# Design review: a minibinder for a Yippee domain protein

The binder covers a patch of strands and neighbouring loops on a Yippee domain-containing protein from Lamiales, where nonpolar side chains lie among histidines and other polar residues. The target sequence may represent only one domain of the protein.

Target sequence: METTTLVRFDQNEDASFYLCRQCKTHVALQQELLHKIVHNHHGLFNNMVNVALGQNYAVVTDQITATASCINCNSNFGAKFISLKFETPAIKAGRFMIDMTNLLLWKGNRLVYAHTEEPVQNA

Starting binder, 91 residues: MDPIDKAYEEIKKKYPMSKNQKDQLYEAYGDLKIAKRDGELESYVEMLLNISDEELIEQIEPGVELSEEERRKIAKILKEMAKAVREKENQ

Co-folded model of the target and the binder:
Amino acid sequence: METTTLVRFDQNEDASFYLCRQCKTHVALQQELLHKIVHNHHGLFNNMVNVALGQNYAVVTDQITATASCINCNSNFGAKFISLKFETPAIKAGRFMIDMTNLLLWKGNRLVYAHTEEPVQNA
Amino acid sequence: MDPIDKAYEEIKKKYPMSKNQKDQLYEAYGDLKIAKRDGELESYVEMLLNISDEELIEQIEPGVELSEEERRKIAKILKEMAKAVREKENQ
């Protein structure tokens, strides 16, 4: 049996969620964002949907990550932590470190760029 | 206002800090909020208060431009923040 539909969030006025900037595929509810990292515009996400994982690769000696990309358009978002020697409250296996410049945010009634929250001009 | 938010604002006002030190405080604030979300706040606060200043300094991100004196100061401020969080959580 095959379960192959993309996840879609309800676009009501109470909903806020992130989308792929390139193709607008829904990728995470707003509450999945745990923390924004100010100096590099990355966000730490607890969970995401409609994300494809690339091949695992080592970062430094004992950290294994996988590239995370849009399942629909292959736009590169960042990485998922697969295995970690040392976990912090924020950095745990299964979580995503995402370049938020590659995301949009639906804020109940408008679409904004995820990292600045400025309105999308071409919408 | 959440007790961690109150502690963070109190510490920001109390201690003059460089921009890079403020960024480190913000990261610690994020860690504390996530630890609380995950039910790990008390154990994480205990760890912060019990490790040596030297060990805490080593955990500060190496790529951030901080002098050794700035690193020592932010490590002490981070411990003060952990104390403030514990205090406000117990009120």

At the start, binder helix 2 supplies most of the interface. Its Y26 lies against target H35 and V38, its I34 against target L34, P89 and A90, and its D31 and A35 against target P89, joined by Y44 from helix 3. Binder D38 and E40 form salt bridges with target R95 and K92, respectively.

Every verdict on binding, like every structure, is computed rather than measured. Each trial edits the reference, meaning the best binder so far, and is compared with it.

## 1. G30->T and A35->V

Together, G30->T and A35->V are predicted to be very harmful. In the reference, binder G30 grazes target H35 and binder A35 rests on target P89; the variant cannot be placed reliably. Branched side chains may crowd this face of helix 2, though neither edit is tested alone.

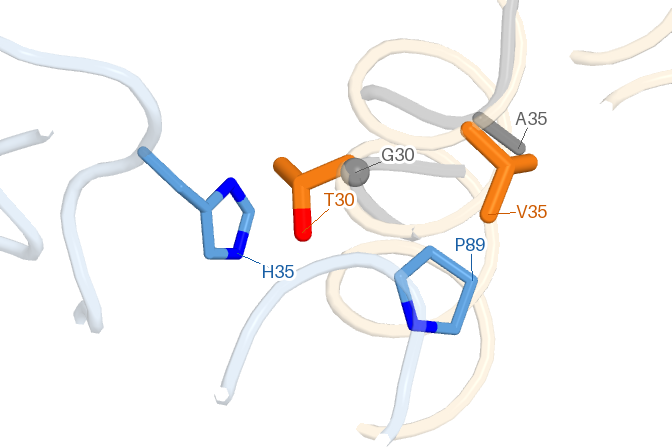
G30->T and A35->V laid onto the earlier pose near target H35 and P89, with old side chains gray, new ones orange and target residues blue. Throughout, dashed lines are the polar contacts of just the one model drawn; some don't hold up in repeat predictions, and the text doesn't count them.

## 2. K33->R

K33->R is expected to help. The lysine on helix 2 has no lasting target contact, whereas arginine brushes target L34 and H35. Its longer reach may add a little contact at the edge of the interface. The variant becomes the reference.

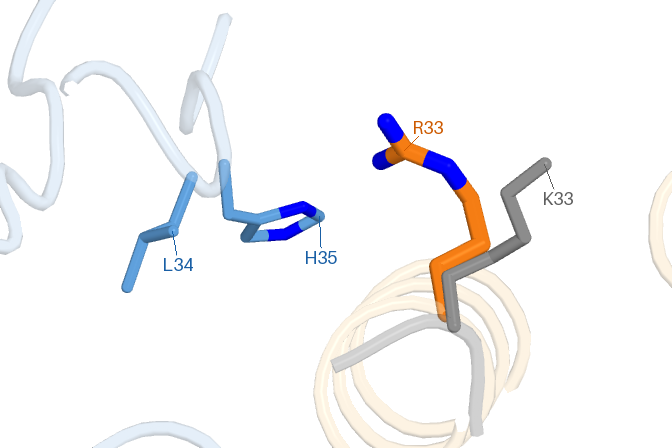
K33->R beside target L34 and H35.

## 3. Y26->D and A35->K

With Y26->D and A35->K, the design is far less likely to bind, by the model. In the reference, binder Y26 leans on target H35 and hydrogen-bonds to the backbone of target K36, while binder A35 meets target P89. The variant has no dependable binding arrangement. Losing the ring or putting a long, charged chain against the proline could each be responsible.

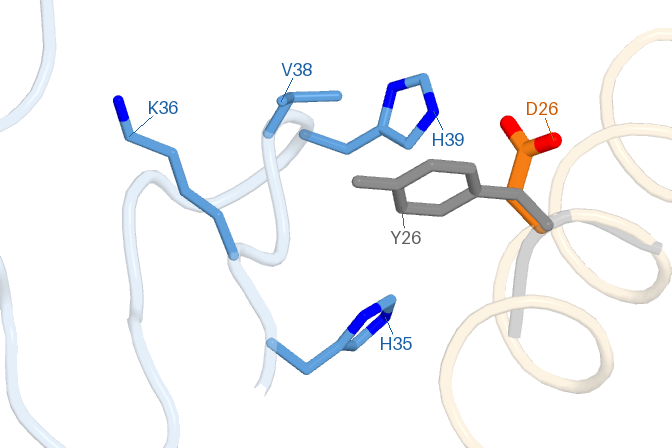
Y26->D laid onto the earlier pose, with target H35, K36, V38 and H39.

## 4. Y26->H and I34->V

The pair Y26->H and I34->V is predicted to be helpful. Histidine keeps the hydrogen bond to the backbone of target K36, and its smaller ring lies against target I37 and V38 instead of H35. Valine retains the isoleucine's contacts with target L34, P89 and A90. Binder D31 also gains packing and a hydrogen bond with target T88, suggesting that smaller side chains let helix 2 settle better. Both edits carry forward, their separate effects unknown.

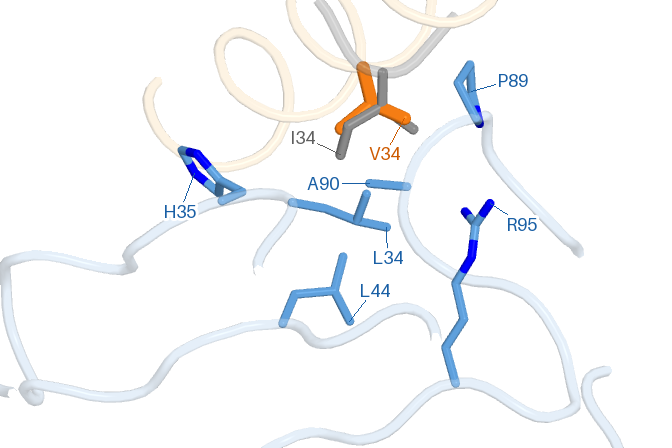
I34->V among target L34, H35, L44, P89, A90 and R95.

## 5. Q59->D and E61->D

The variant carrying Q59->D and E61->D is predicted to bind more weakly. Binder Q59, on helix 4, rests against target F86, and aspartate loses that contact. Binder loop position 61 has no regular target partner before or after. A short, charged side chain probably suits the aromatic ring poorly.

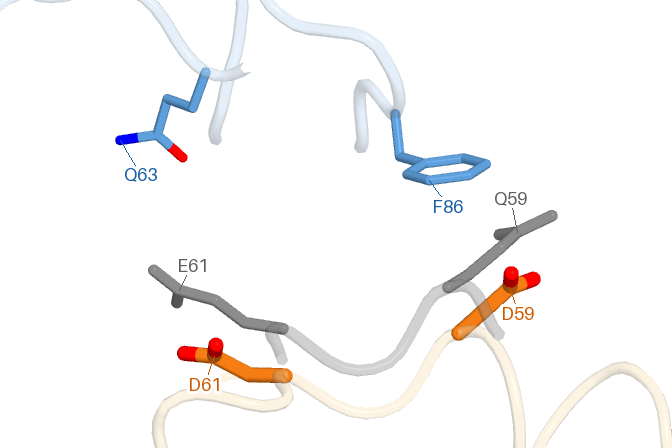
Q59->D and E61->D with target Q63 and F86.

## 6. E27->P

E27->P is expected to hurt. The glutamate's faint contact with target H39 disappears, and neighbouring binder H26 loses its hydrogen bond to the backbone of target K36. Proline lacks the backbone hydrogen a helix uses, so it may distort helix 2 and displace its neighbour.

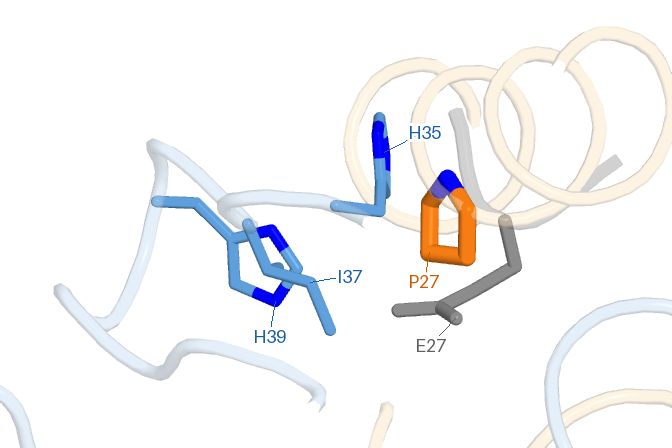
E27->P near target H35, I37 and H39.

## 7. E61->P

E61->P is predicted to be harmless, with no gain. Neither residue engages the target consistently, and this binder loop apparently tolerates proline's rigidity. The reference stays.

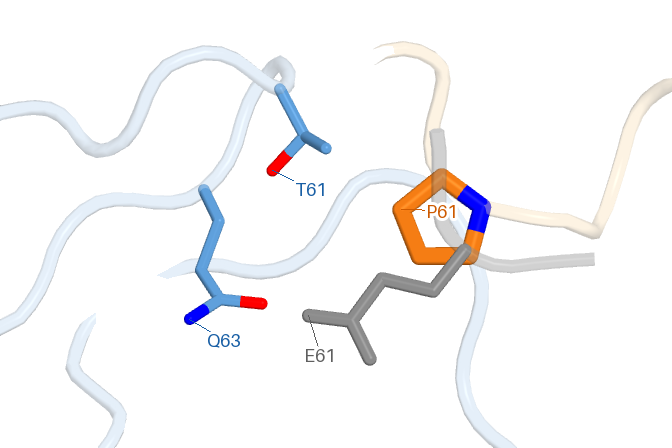
E61->P with target T61 and Q63.

## 8. E61->N

E61->N leaves predicted binding about the same. Asparagine, like glutamate, finds no stable partner on the target, so the negative charge here seems to matter little. The edit is not kept.

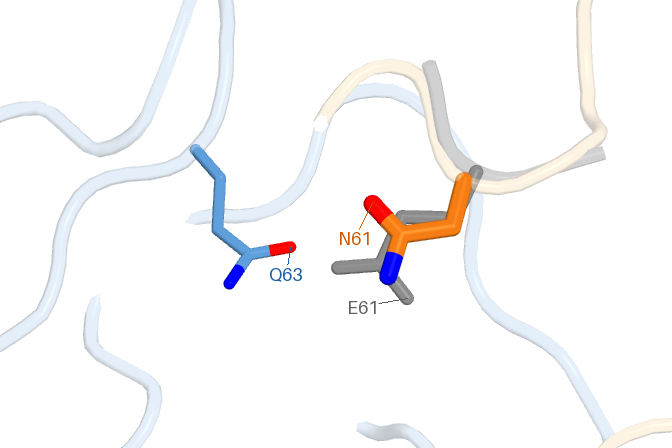
E61->N with target Q63.

## 9. E27->F and A35->M

Combining E27->F with A35->M is expected to hurt greatly. In the reference, binder E27 skims target H39 and binder A35 sits against target P89; the variant's placement is uncertain. Methionine may be too large for the alanine's space, although the phenylalanine could also contribute.

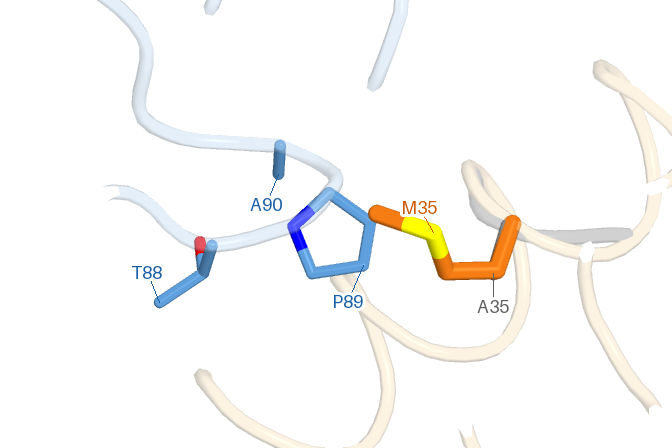
A35->M laid onto the earlier pose beside target T88, P89 and A90.

## 10. Q59->S

Q59->S makes the design less likely to bind, by the model. Serine gives up the glutamine's contact with target F86, probably because it is too short. This single edit supports the idea that the same lost contact matters in trial 5.

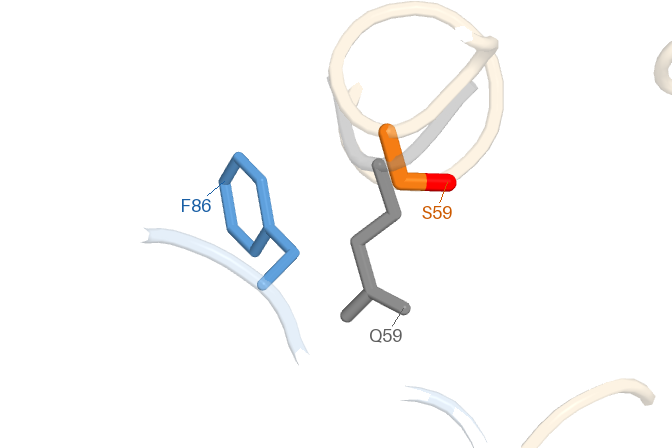
Q59->S near target F86.

## 11. H26->L and G30->S

After H26->L and G30->S, the design is predicted to bind much more weakly. Leucine lies against target I37 and H39, but its side chain cannot replace the histidine's hydrogen bond to the backbone of target K36. Where glycine only grazes target H35 and A90, serine presses against that histidine and hydrogen-bonds to it. Binder D23 also loses its packing against target H39. The missing backbone bond, added bulk at binder position 30, or both may outweigh the new hydrogen bond.

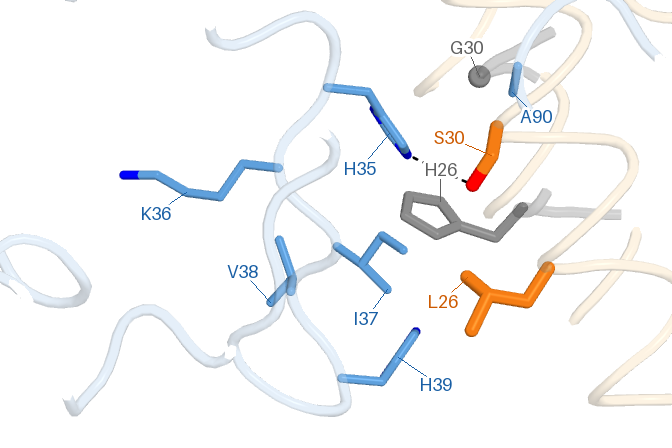
H26->L and G30->S with target H35 through H39 and A90.

## 12. A35->S and Q59->D

A35->S with Q59->D is predicted to be severely harmful. The original residues touch target P89 and F86, respectively, and no trustworthy complex emerges for the variant. Q59->D accompanies a milder loss in trial 5, which suggests that even a small hydroxyl is unwelcome against target P89.

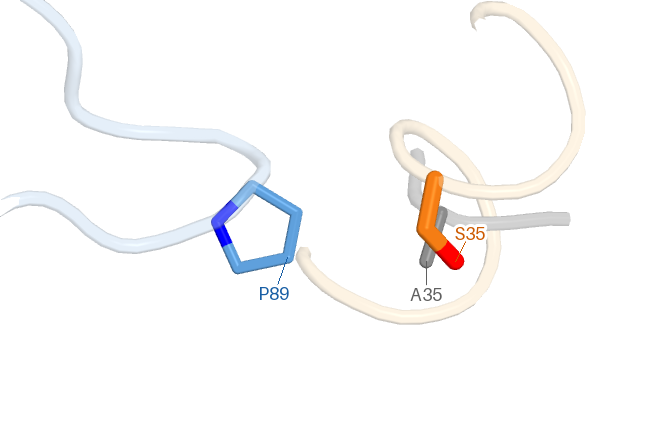
A35->S beside target P89.

## 13. E27->H and E80->D

E27->H plus E80->D makes the design more likely to bind, by the model. Binder position 27 trades a glancing contact with target H39 for a ring resting on target I37. Binder position 80, on helix 5, has no sustained contact either way. The new packing is a plausible cause, though it is not isolated. Both edits enter the reference.

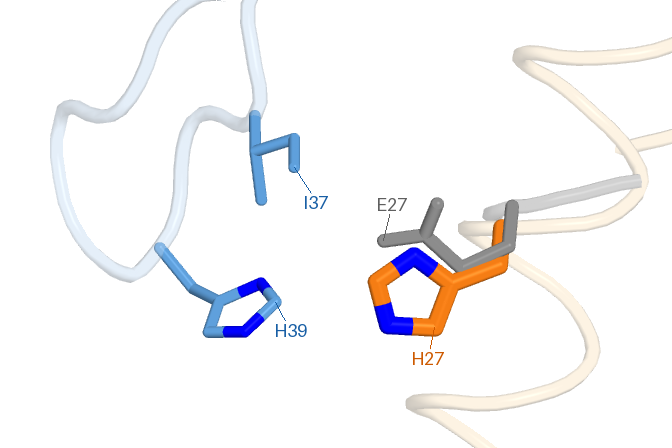
E27->H with target I37 and H39.

## 14. Q59->N and G63->R

Little change is predicted from Q59->N and G63->R. Asparagine preserves the contact with target F86. The loop arginine, unlike glycine, reaches target Q63, F81 and M97, but only lightly. Neither edit is retained.

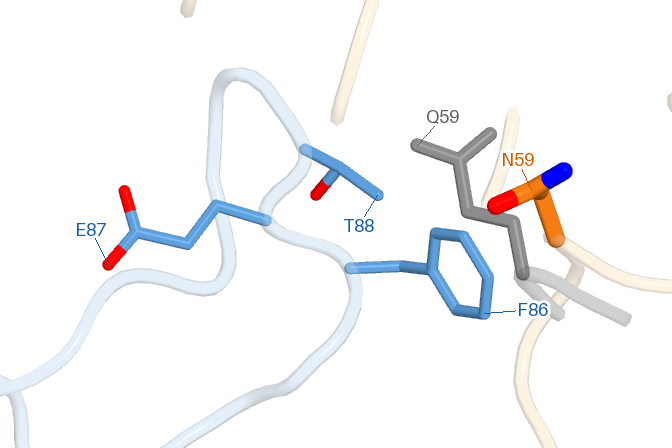
Q59->N near target F86, E87 and T88.

## 15. Q59->R and E61->F

With Q59->R and E61->F, the design is predicted to bind more tightly. Arginine lies against target F86, as glutamine does, and binder position 61 still lacks a regular partner. Arginine's long chain and flat tip can suit an aromatic ring, but the unchanged contacts do not explain the gain. This variant becomes the reference.

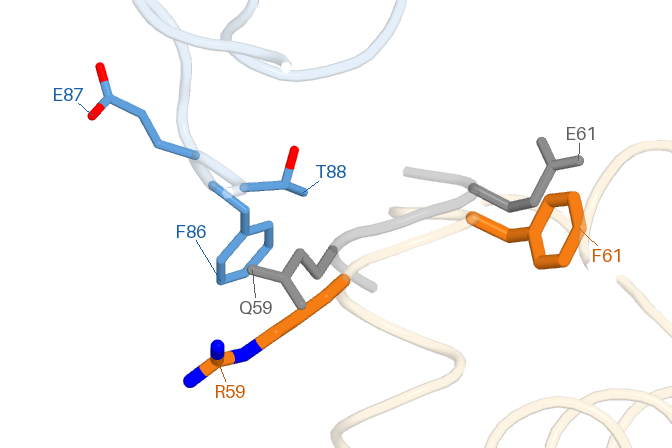
Q59->R and E61->F with target F86, E87 and T88.

## 16. E58->Q and P62->D

E58->Q and P62->D are expected to make little difference together. Binder position 58 loses light contacts with target K85 and F86. Binder position 62 exchanges faint contacts with target V60, T61 and F86 for a salt bridge to target K85. Gains and losses may cancel, and the reference stands.

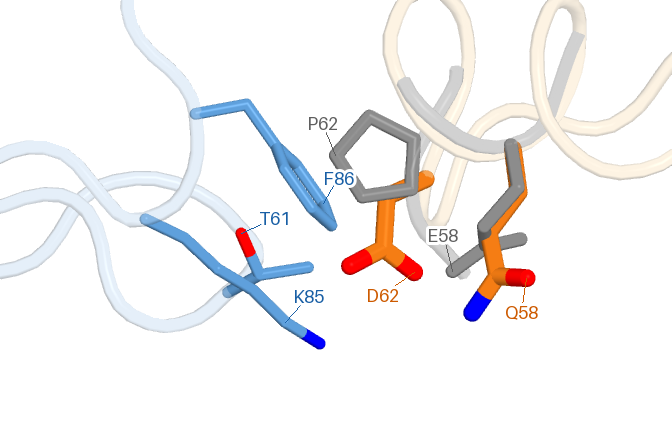
E58->Q and P62->D near target T61, K85 and F86.

## 17. K22->R and I57->A

The combination of K22->R and I57->A is predicted to be neutral. These positions, on binder helices 2 and 4, have no persistent target contact before or after. The edits are not carried forward.

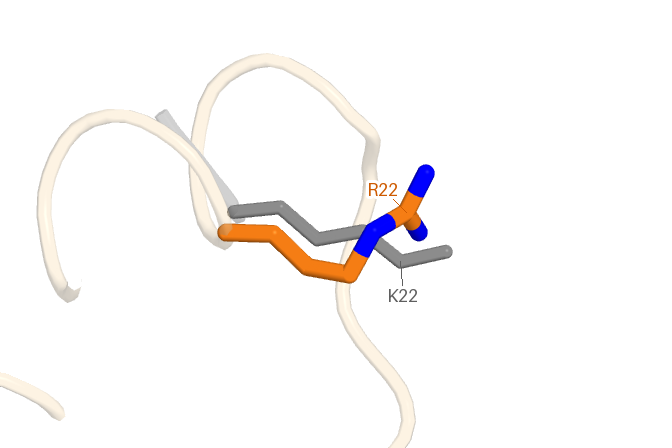
K22->R, with no target residue close enough to be drawn.

## The resulting design

The best design comes from trial 15 and is predicted to bind far more tightly than the start, with a confidently modelled interface. It carries Y26->H, E27->H, K33->R, I34->V, Q59->R, E61->F and E80->D.

Final binder: MDPIDKAYEEIKKKYPMSKNQKDQLHHAYGDLRVAKRDGELESYVEMLLNISDEELIERIFPGVELSEEERRKIAKILKDMAKAVREKENQ

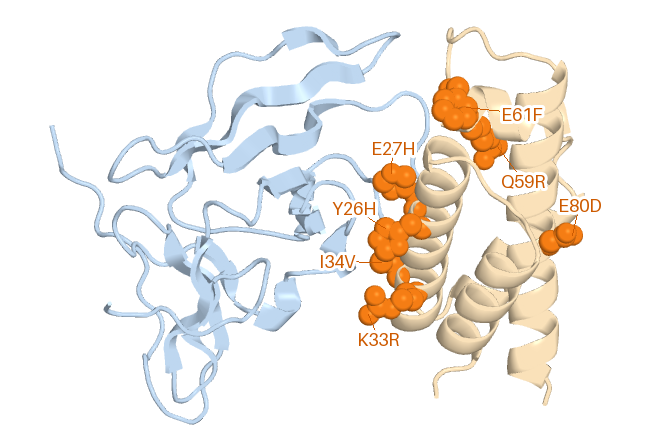
The whole final complex, with the target pale blue, the binder pale orange and side chains that differ from the start as orange spheres.

## What this target wants

The predictions favor a helix spanning target H35 through H39 and the target loop around P89. At binder position 26, they favor a ring that both packs and hydrogen-bonds: the final histidine bonds to the backbone of target K36 and V38. Alongside it, binder H27 covers target I37 and binder D23 hydrogen-bonds to target H39. Arginine is preferred to lysine at binder position 33.

Against target P89, the favored binder residues are a compact, nonpolar V34 and a small A35. Binder Y44 and D31 join them, the latter hydrogen-bonding to target T88 and the backbone of target A90, although neither is tested by an edit. Binder position 59 does best with a side chain that reaches target F86, as arginine, glutamine and asparagine do.

The predictions disfavor proline at binder position 27 and serine or aspartate at 59. They also argue for keeping binder G30 and A35, since every replacement comes with a large predicted loss, though always alongside another edit. Binder loop position 61 appears tolerant of varied side chains.